Client: The target is Archease from Cyanophyceae, with this sequence: MQPSDYSESGFEEIDHTADWSYRVWATSLEELFIQAALALFTLAGIQLVREIQVRREIQLHGVDYESLLVAWLNELLYLRESENLGFNRFEILALDAENLKVLMSGAPIHHWTKFIKAVTYHNLSINKTDRGFETTLVLDV

The starting minibinder is: SKYEEAYKELMEVYKKGDKEELIEFLEAAKEDDEELLVEVLVEAYQKAENEEEQKLLAKMIGFVSQSPEEQKKLLQ

In silico complex, binder last:
Amino acid sequence: MQPSDYSESGFEEIDHTADWSYRVWATSLEELFIQAALALFTLAGIQLVREIQVRREIQLHGVDYESLLVAWLNELLYLRESENLGFNRFEILALDAENLKVLMSGAPIHHWTKFIKAVTYHNLSINKTDRGFETTLVLDV
Amino acid sequence: SKYEEAYKELMEVYKKGDKEELIEFLEAAKEDDEELLVEVLVEAYQKAENEEEQKLLAKMIGFVSQSPEEQKKLLQ
Repeated sequence: MQPSDYSESGFEEIDHTADWSYRVWATSLEELFIQAALALFTLAGIQLVREIQVRREIQLHGVDYESLLVAWLNELLYLRESENLGFNRFEILALDAENLKVLMSGAPIHHWTKFIKAVTYHNLSINKTDRGFETTLVLDV
Repeated sequence: SKYEEAYKELMEVYKKGDKEELIEFLEAAKEDDEELLVEVLVEAYQKAENEEEQKLLAKMIGFVSQSPEEQKKLLQ
């Protein structure tokens, strides 16, 4: 066990200035996408109705992994806006450089503490690391 | 029961389709008995048989937790 490796996958908030950002890391691209989505709802302080379970399947196309990631995260924000839904469980069914298919489970939102307007593509790059992948996402609030 | 009457009233207001009347109803019901309102809304969501009703009921659940201005946006 390496003393400096507290989590193989995760996320952390980065210093707030004008815009909000967070770092995501994971051992695979699929897990990177999952951690990015979990981070989005965690940072917004989302609380879901416990008695309800909603499932959605999403299929998206893009030109690269970065565009897919941003498109998916903004689709999650769209579902929040249009249907008041949040999600806390994800199963990646397919992921390549141009295609994403995900099963998602969640519920109506009954509380949130911070409003996230959008996820931006600003200088987004998914970088391969010795232990997997990482990226930094910039939020418009 | 009080619960059953609240559920019927909710559905009647929903059926009329007037967003301002729905907002006024939800604000009044929240002030009267917020816990009952949430319980009614959650059960209504679970019993809804079409997507249109589910979407509206999910927005109503969010309505209870938001500021007045944000509440109007959720039900638009």

Consultant: All structures and binding effects here are predictions from computer models, not measurements.

Client: What happens when the binder's Tyr45 goes to Ile?

Consultant: The mutation is predicted to diminish binding. From helix 3, Tyr45 rests against the target's Ile52, Val54 and Pro108, whereas the Ile variant cannot be placed with confidence. The shorter side chain may fail to span this nonpolar patch. The starting design stays the incumbent.

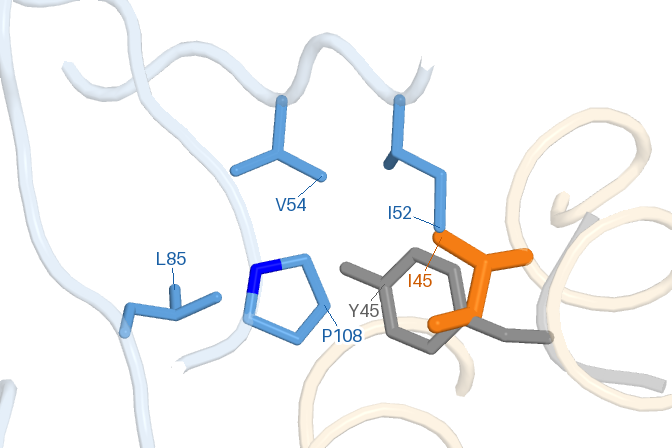
Tyr45 to Ile near the target's Ile52, Val54, Leu85 and Pro108, with the old side chain gray, the new one orange and target residues blue. Only one of the repeated predictions is pictured each time, with dashes for its possible hydrogen bonds; the description keeps to bonds found in a majority of the models.

Client: And Ser65 to Gly, in helix 4?

Consultant: That outperforms in silico and becomes the incumbent. Ser65 lay against the target's His110 and His111, hydrogen bonding to the His110 backbone. Gly65 instead bonds to His111 through its own backbone, and the binder's Val38 now reaches His110. Removing the side chain may let the helix settle closer to this loop.

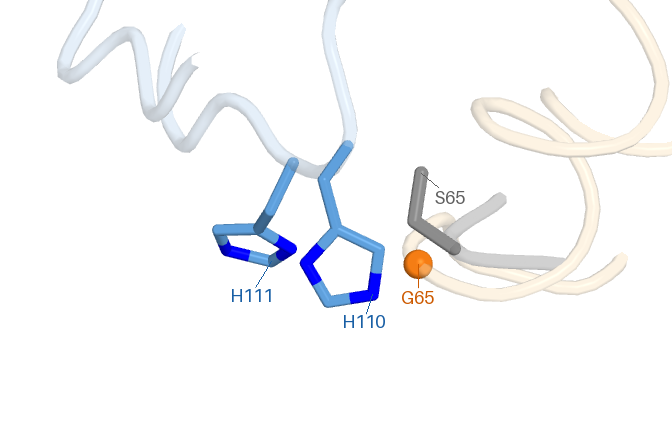
Ser65 to Gly beside the target's His110 and His111.

Client: What about Gln66 to Ile together with Glu70 to Met?

Consultant: The pair is computed to be unfavorable and is dropped. Gln66, in a loop, and Glu70, in helix 5, both lean on the target's Trp112, but neither replacement keeps a steady contact. The binder's Val38 also loses the target's His110, and its Ile61 loses Val49. Added hydrophobicity brings no new packing here, though neither mutation can be blamed alone.

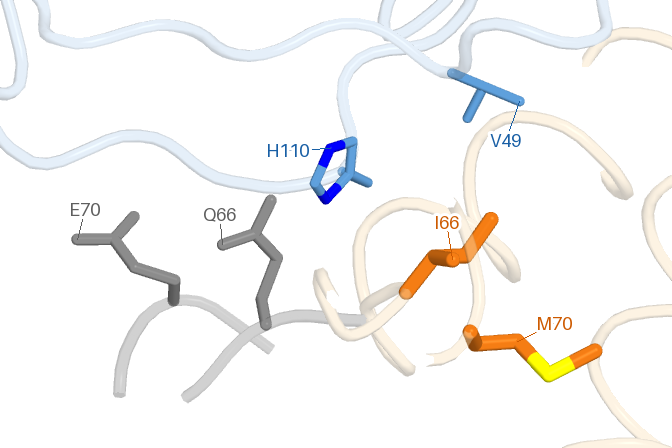
Gln66 to Ile and Glu70 to Met, with the old binder laid onto the new pose and the target's Val49 and His110 drawn.

Client: Suppose Gly65 returns to Ser while Glu70 goes to Lys?

Consultant: That makes a poorer predicted binder, so the incumbent stands. Lys70 stays against the target's Trp112 and adds a hydrogen bond to its backbone. However, Ser65 trades the His111 bond for contact with His110, from which the binder's Val38 and Ile61 both withdraw. Ile61 also leaves the target's Val49. The reversion could explain the loss, but Lys70 is not tested separately.

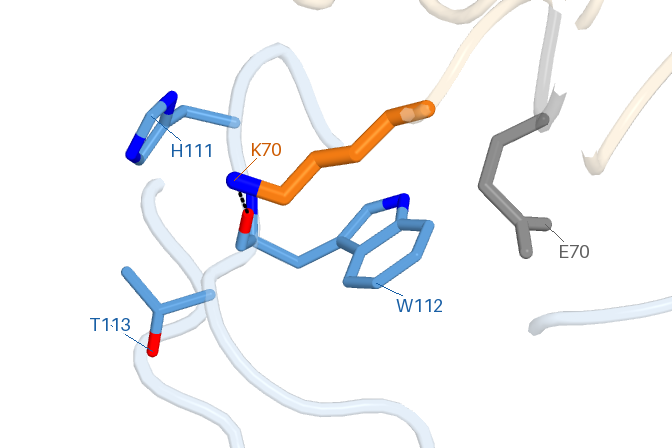
Glu70 to Lys near the target's His111, Trp112 and Thr113.

Client: How does Ala58 to Ser fare in helix 4?

Consultant: It is predicted to boost binding, and we carry it forward. Like Ala, Ser58 touches the target's Pro108 and bonds to Asn84 through its backbone. Its hydroxyl adds hydrogen bonds to the backbone of Glu83 and Asn84. These apparently outweigh two losses: the binder's Ile61 leaves the target's Val49, and its Gly62 loses a backbone bond to Ile109.

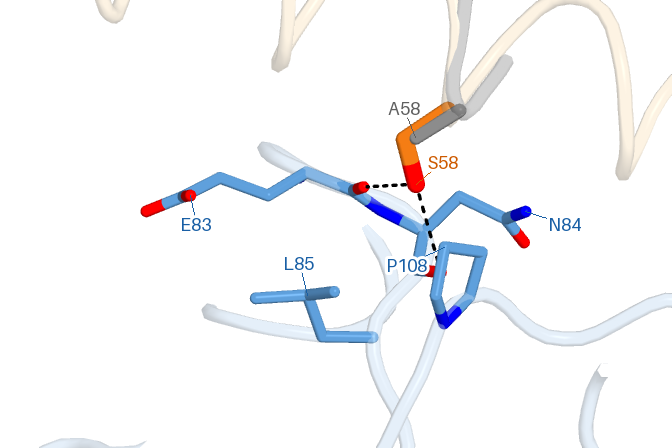
Ala58 to Ser among the target's Glu83, Asn84, Leu85 and Pro108.

Client: Does Gln66 to Asn matter?

Consultant: Predicted binding is about the same, so Gln stays. The shorter amide keeps the contact with the target's Trp112 and bonds to its backbone, while the binder's Ile61 regains Val49. These additions bring no clear benefit.

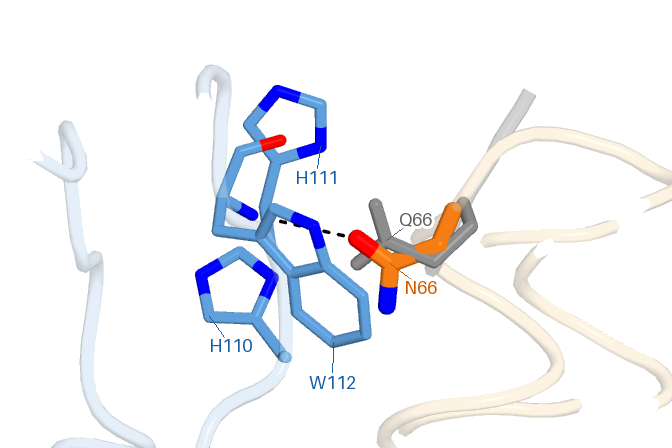
Gln66 to Asn by the target's His110, His111 and Trp112.

Client: And Lys55 to Arg, in helix 4?

Consultant: That trial is computed to be neutral, and Lys remains. Both long, positive side chains lie against the target's acidic Glu83, so they probably do the same job.

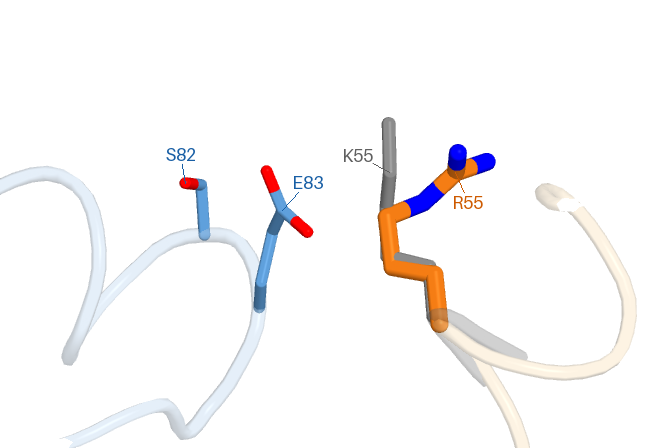
Lys55 to Arg next to the target's Ser82 and Glu83.

Client: Further along that helix, what does Ile61 to Glu do?

Consultant: It underperforms in silico and is set aside. Glu61 keeps Ile's contact with the target's Pro108 and adds Val49, while the binder's Val42 picks up Glu51. The likely cost is stripping water from a negative charge among nonpolar neighbors.

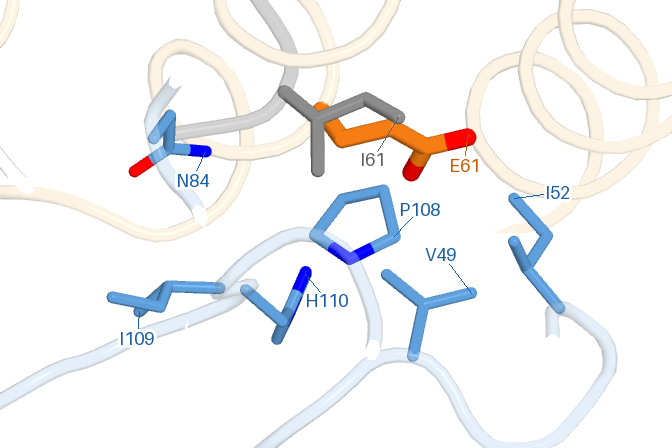
Ile61 to Glu near the target's Val49, Ile52, Asn84 and Pro108 to His110.

Client: What of Val64 to Ala?

Consultant: Predicted binding hardly moves, and the incumbent holds. Neither side chain at this helix 4 position touches the target steadily, so trimming it probably removes little from the interface.

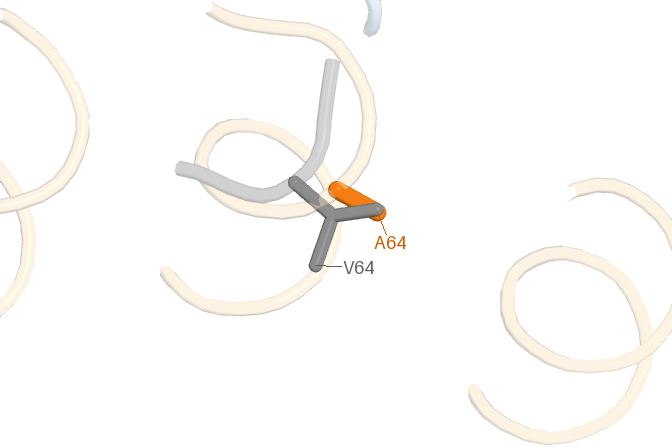
Val64 to Ala, with no target residue close enough to draw.

Client: How about reversing a charge in helix 3, Glu34 to Lys?

Consultant: The two perform alike in silico, and Glu is retained. Glu34 only grazes the target's His110, and Lys34 finds no lasting partner. The binder's Gly65 also loses its bond to His111, suggesting that this bond alone does not explain the benefit of glycine.

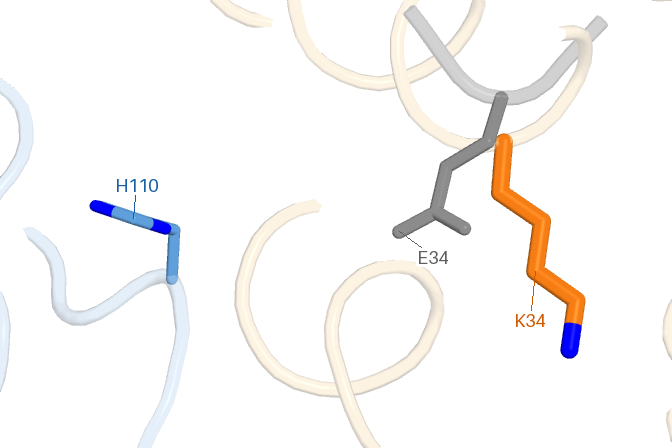
Glu34 to Lys near the target's His110.

Client: What if Ile61 goes to His?

Consultant: It is a comparable predicted binder, so we keep Ile. His61 extends the packing from the target's Pro108 to Val49 and Ile52. Elsewhere, the binder's Val42 reaches Glu51, and its Gly62 and Gln66 bond to the backbone of Ile109 and Trp112, respectively. Unlike Glu, His can stay uncharged, which may be why it is tolerated.

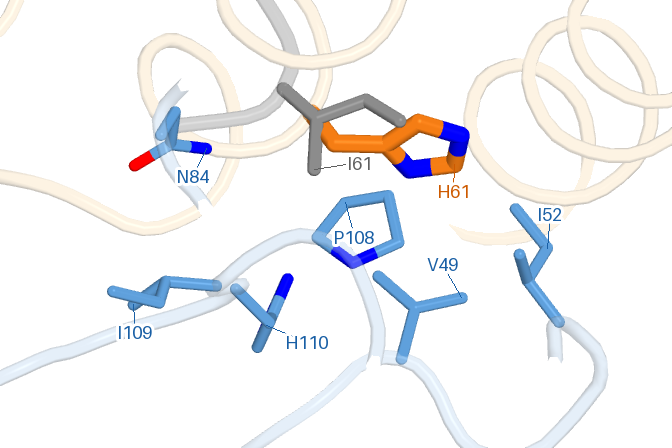
Ile61 to His near the target's Val49, Ile52, Asn84 and Pro108 to His110.

Client: And Lys59 to Glu, also in helix 4?

Consultant: No real change in binding is predicted, and Lys stays. It only brushes the target's stretch from Glu81 to Asn84, and Glu59 just skims Ser82 and Asn84. The position seems too peripheral for its charge to matter much.

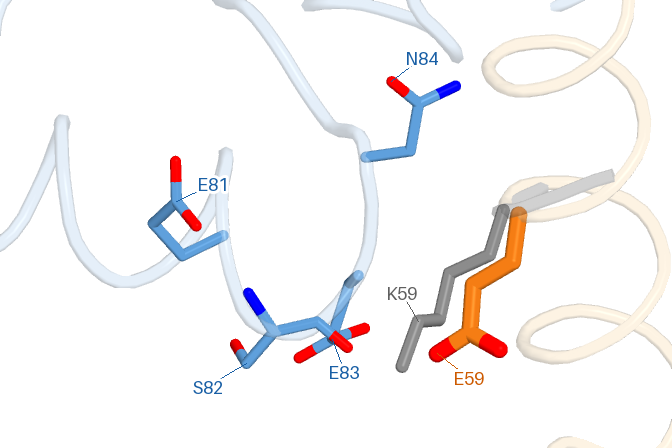
Lys59 to Glu alongside the target's Glu81 to Asn84.

Client: What comes of Ser58 to Phe?

Consultant: That is predicted to destabilize the complex severely, and it is discarded. Ser58 sits against the target's Pro108 and bonds to Glu83 and Asn84, while the Phe variant yields no reliable bound arrangement. A site that accepts Ala and favors Ser probably has no room for a ring.

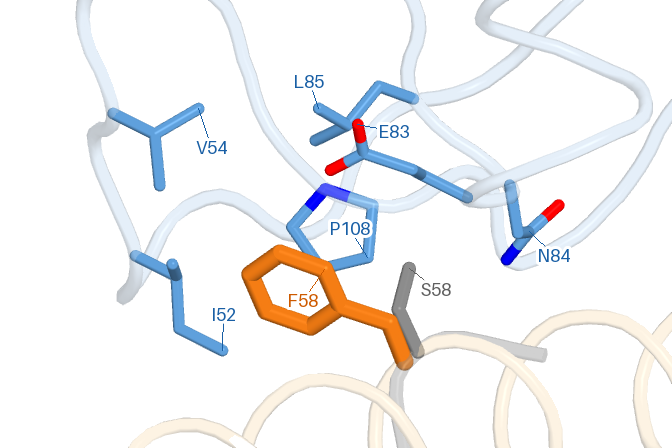
Ser58 to Phe amid the target's Ile52, Val54, Glu83 to Leu85 and Pro108.

Client: How does Lys59 to Arg compare?

Consultant: It comes out level with the incumbent in silico and is not adopted. Arg59 makes only glancing contact with the target's Ser82, Glu83 and Asn84, much as Lys does, again suggesting a permissive position.

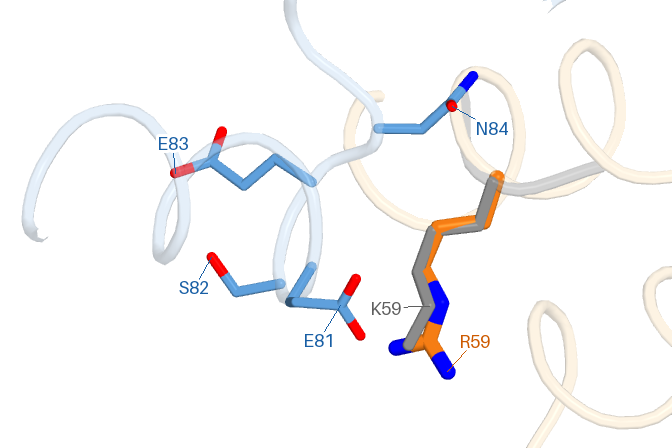
Lys59 to Arg alongside the target's Glu81 to Asn84.

Client: What about Ile23 to Tyr with Val38 to Lys?

Consultant: Together they are predicted to stabilize the complex, giving a new incumbent. Position 23, in helix 2, has no steady target contact before or after, and Lys38, in helix 3, gives up Val's contact with the target's His110. The contacts do not explain the gain, and neither mutation can be credited alone.

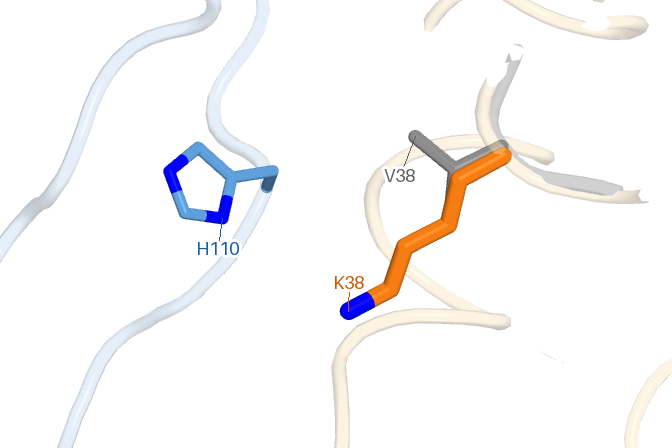
Val38 to Lys near the target's His110.

Client: On this background, what does Gln66 to Asn do?

Consultant: Here it is computed to be unfavorable, so Gln stays. Gln66 simply rests on the target's Trp112. Asn66 keeps that contact, bonds to the Trp112 backbone, and both touches and bonds to His111. Nothing in these contacts explains the decline, and the earlier neutral result suggests that the background may matter.

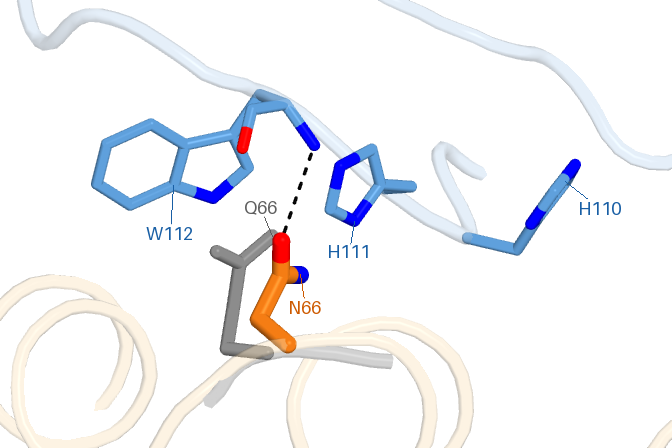
Gln66 to Asn by the target's His110, His111 and Trp112.

Client: Which design is best overall?

Consultant: The one carrying Ile23 to Tyr, Val38 to Lys, Ala58 to Ser and Ser65 to Gly. It is a far better predicted binder than the start, with a confidently modelled interface. Its sequence is: SKYEEAYKELMEVYKKGDKEELYEFLEAAKEDDEELLKEVLVEAYQKAENEEEQKLLSKMIGFVGQSPEEQKKLLQ

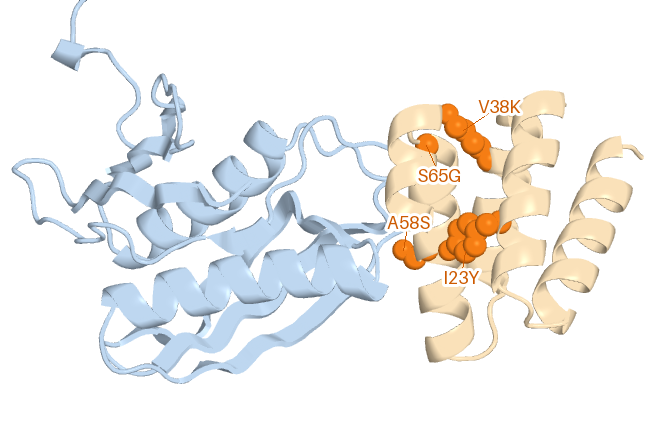
The final complex, with the target pale blue, the binder pale orange and side chains that differ from the start as orange spheres.

Client: So what does this target want from a binder?

Consultant: The predictions favor nonpolar packing on the target's Val49, Ile52 and Pro108, supplied by the binder's Val42, Tyr45 and Ile61. Position 45 seems to need a large side chain such as Tyr, and position 61 an uncharged one. They also favor a small hydroxyl at 58, bonding to the backbone of the target's Glu83 and Asn84, and glycine at 65 against the His110 and His111 loop. Around that core, the binder's Gln46 bonds to the target's Glu51 backbone, Lys or Arg at 55 meets Glu83, and Gln66 rests on Trp112. Positions 34, 59 and 64 tolerate the mutations tried.

The predictions argue against bulk at 58, Ile at 45, a negative charge at 61, and Ile66 combined with Met70. Extra contacts alone are no guarantee of stronger predicted binding.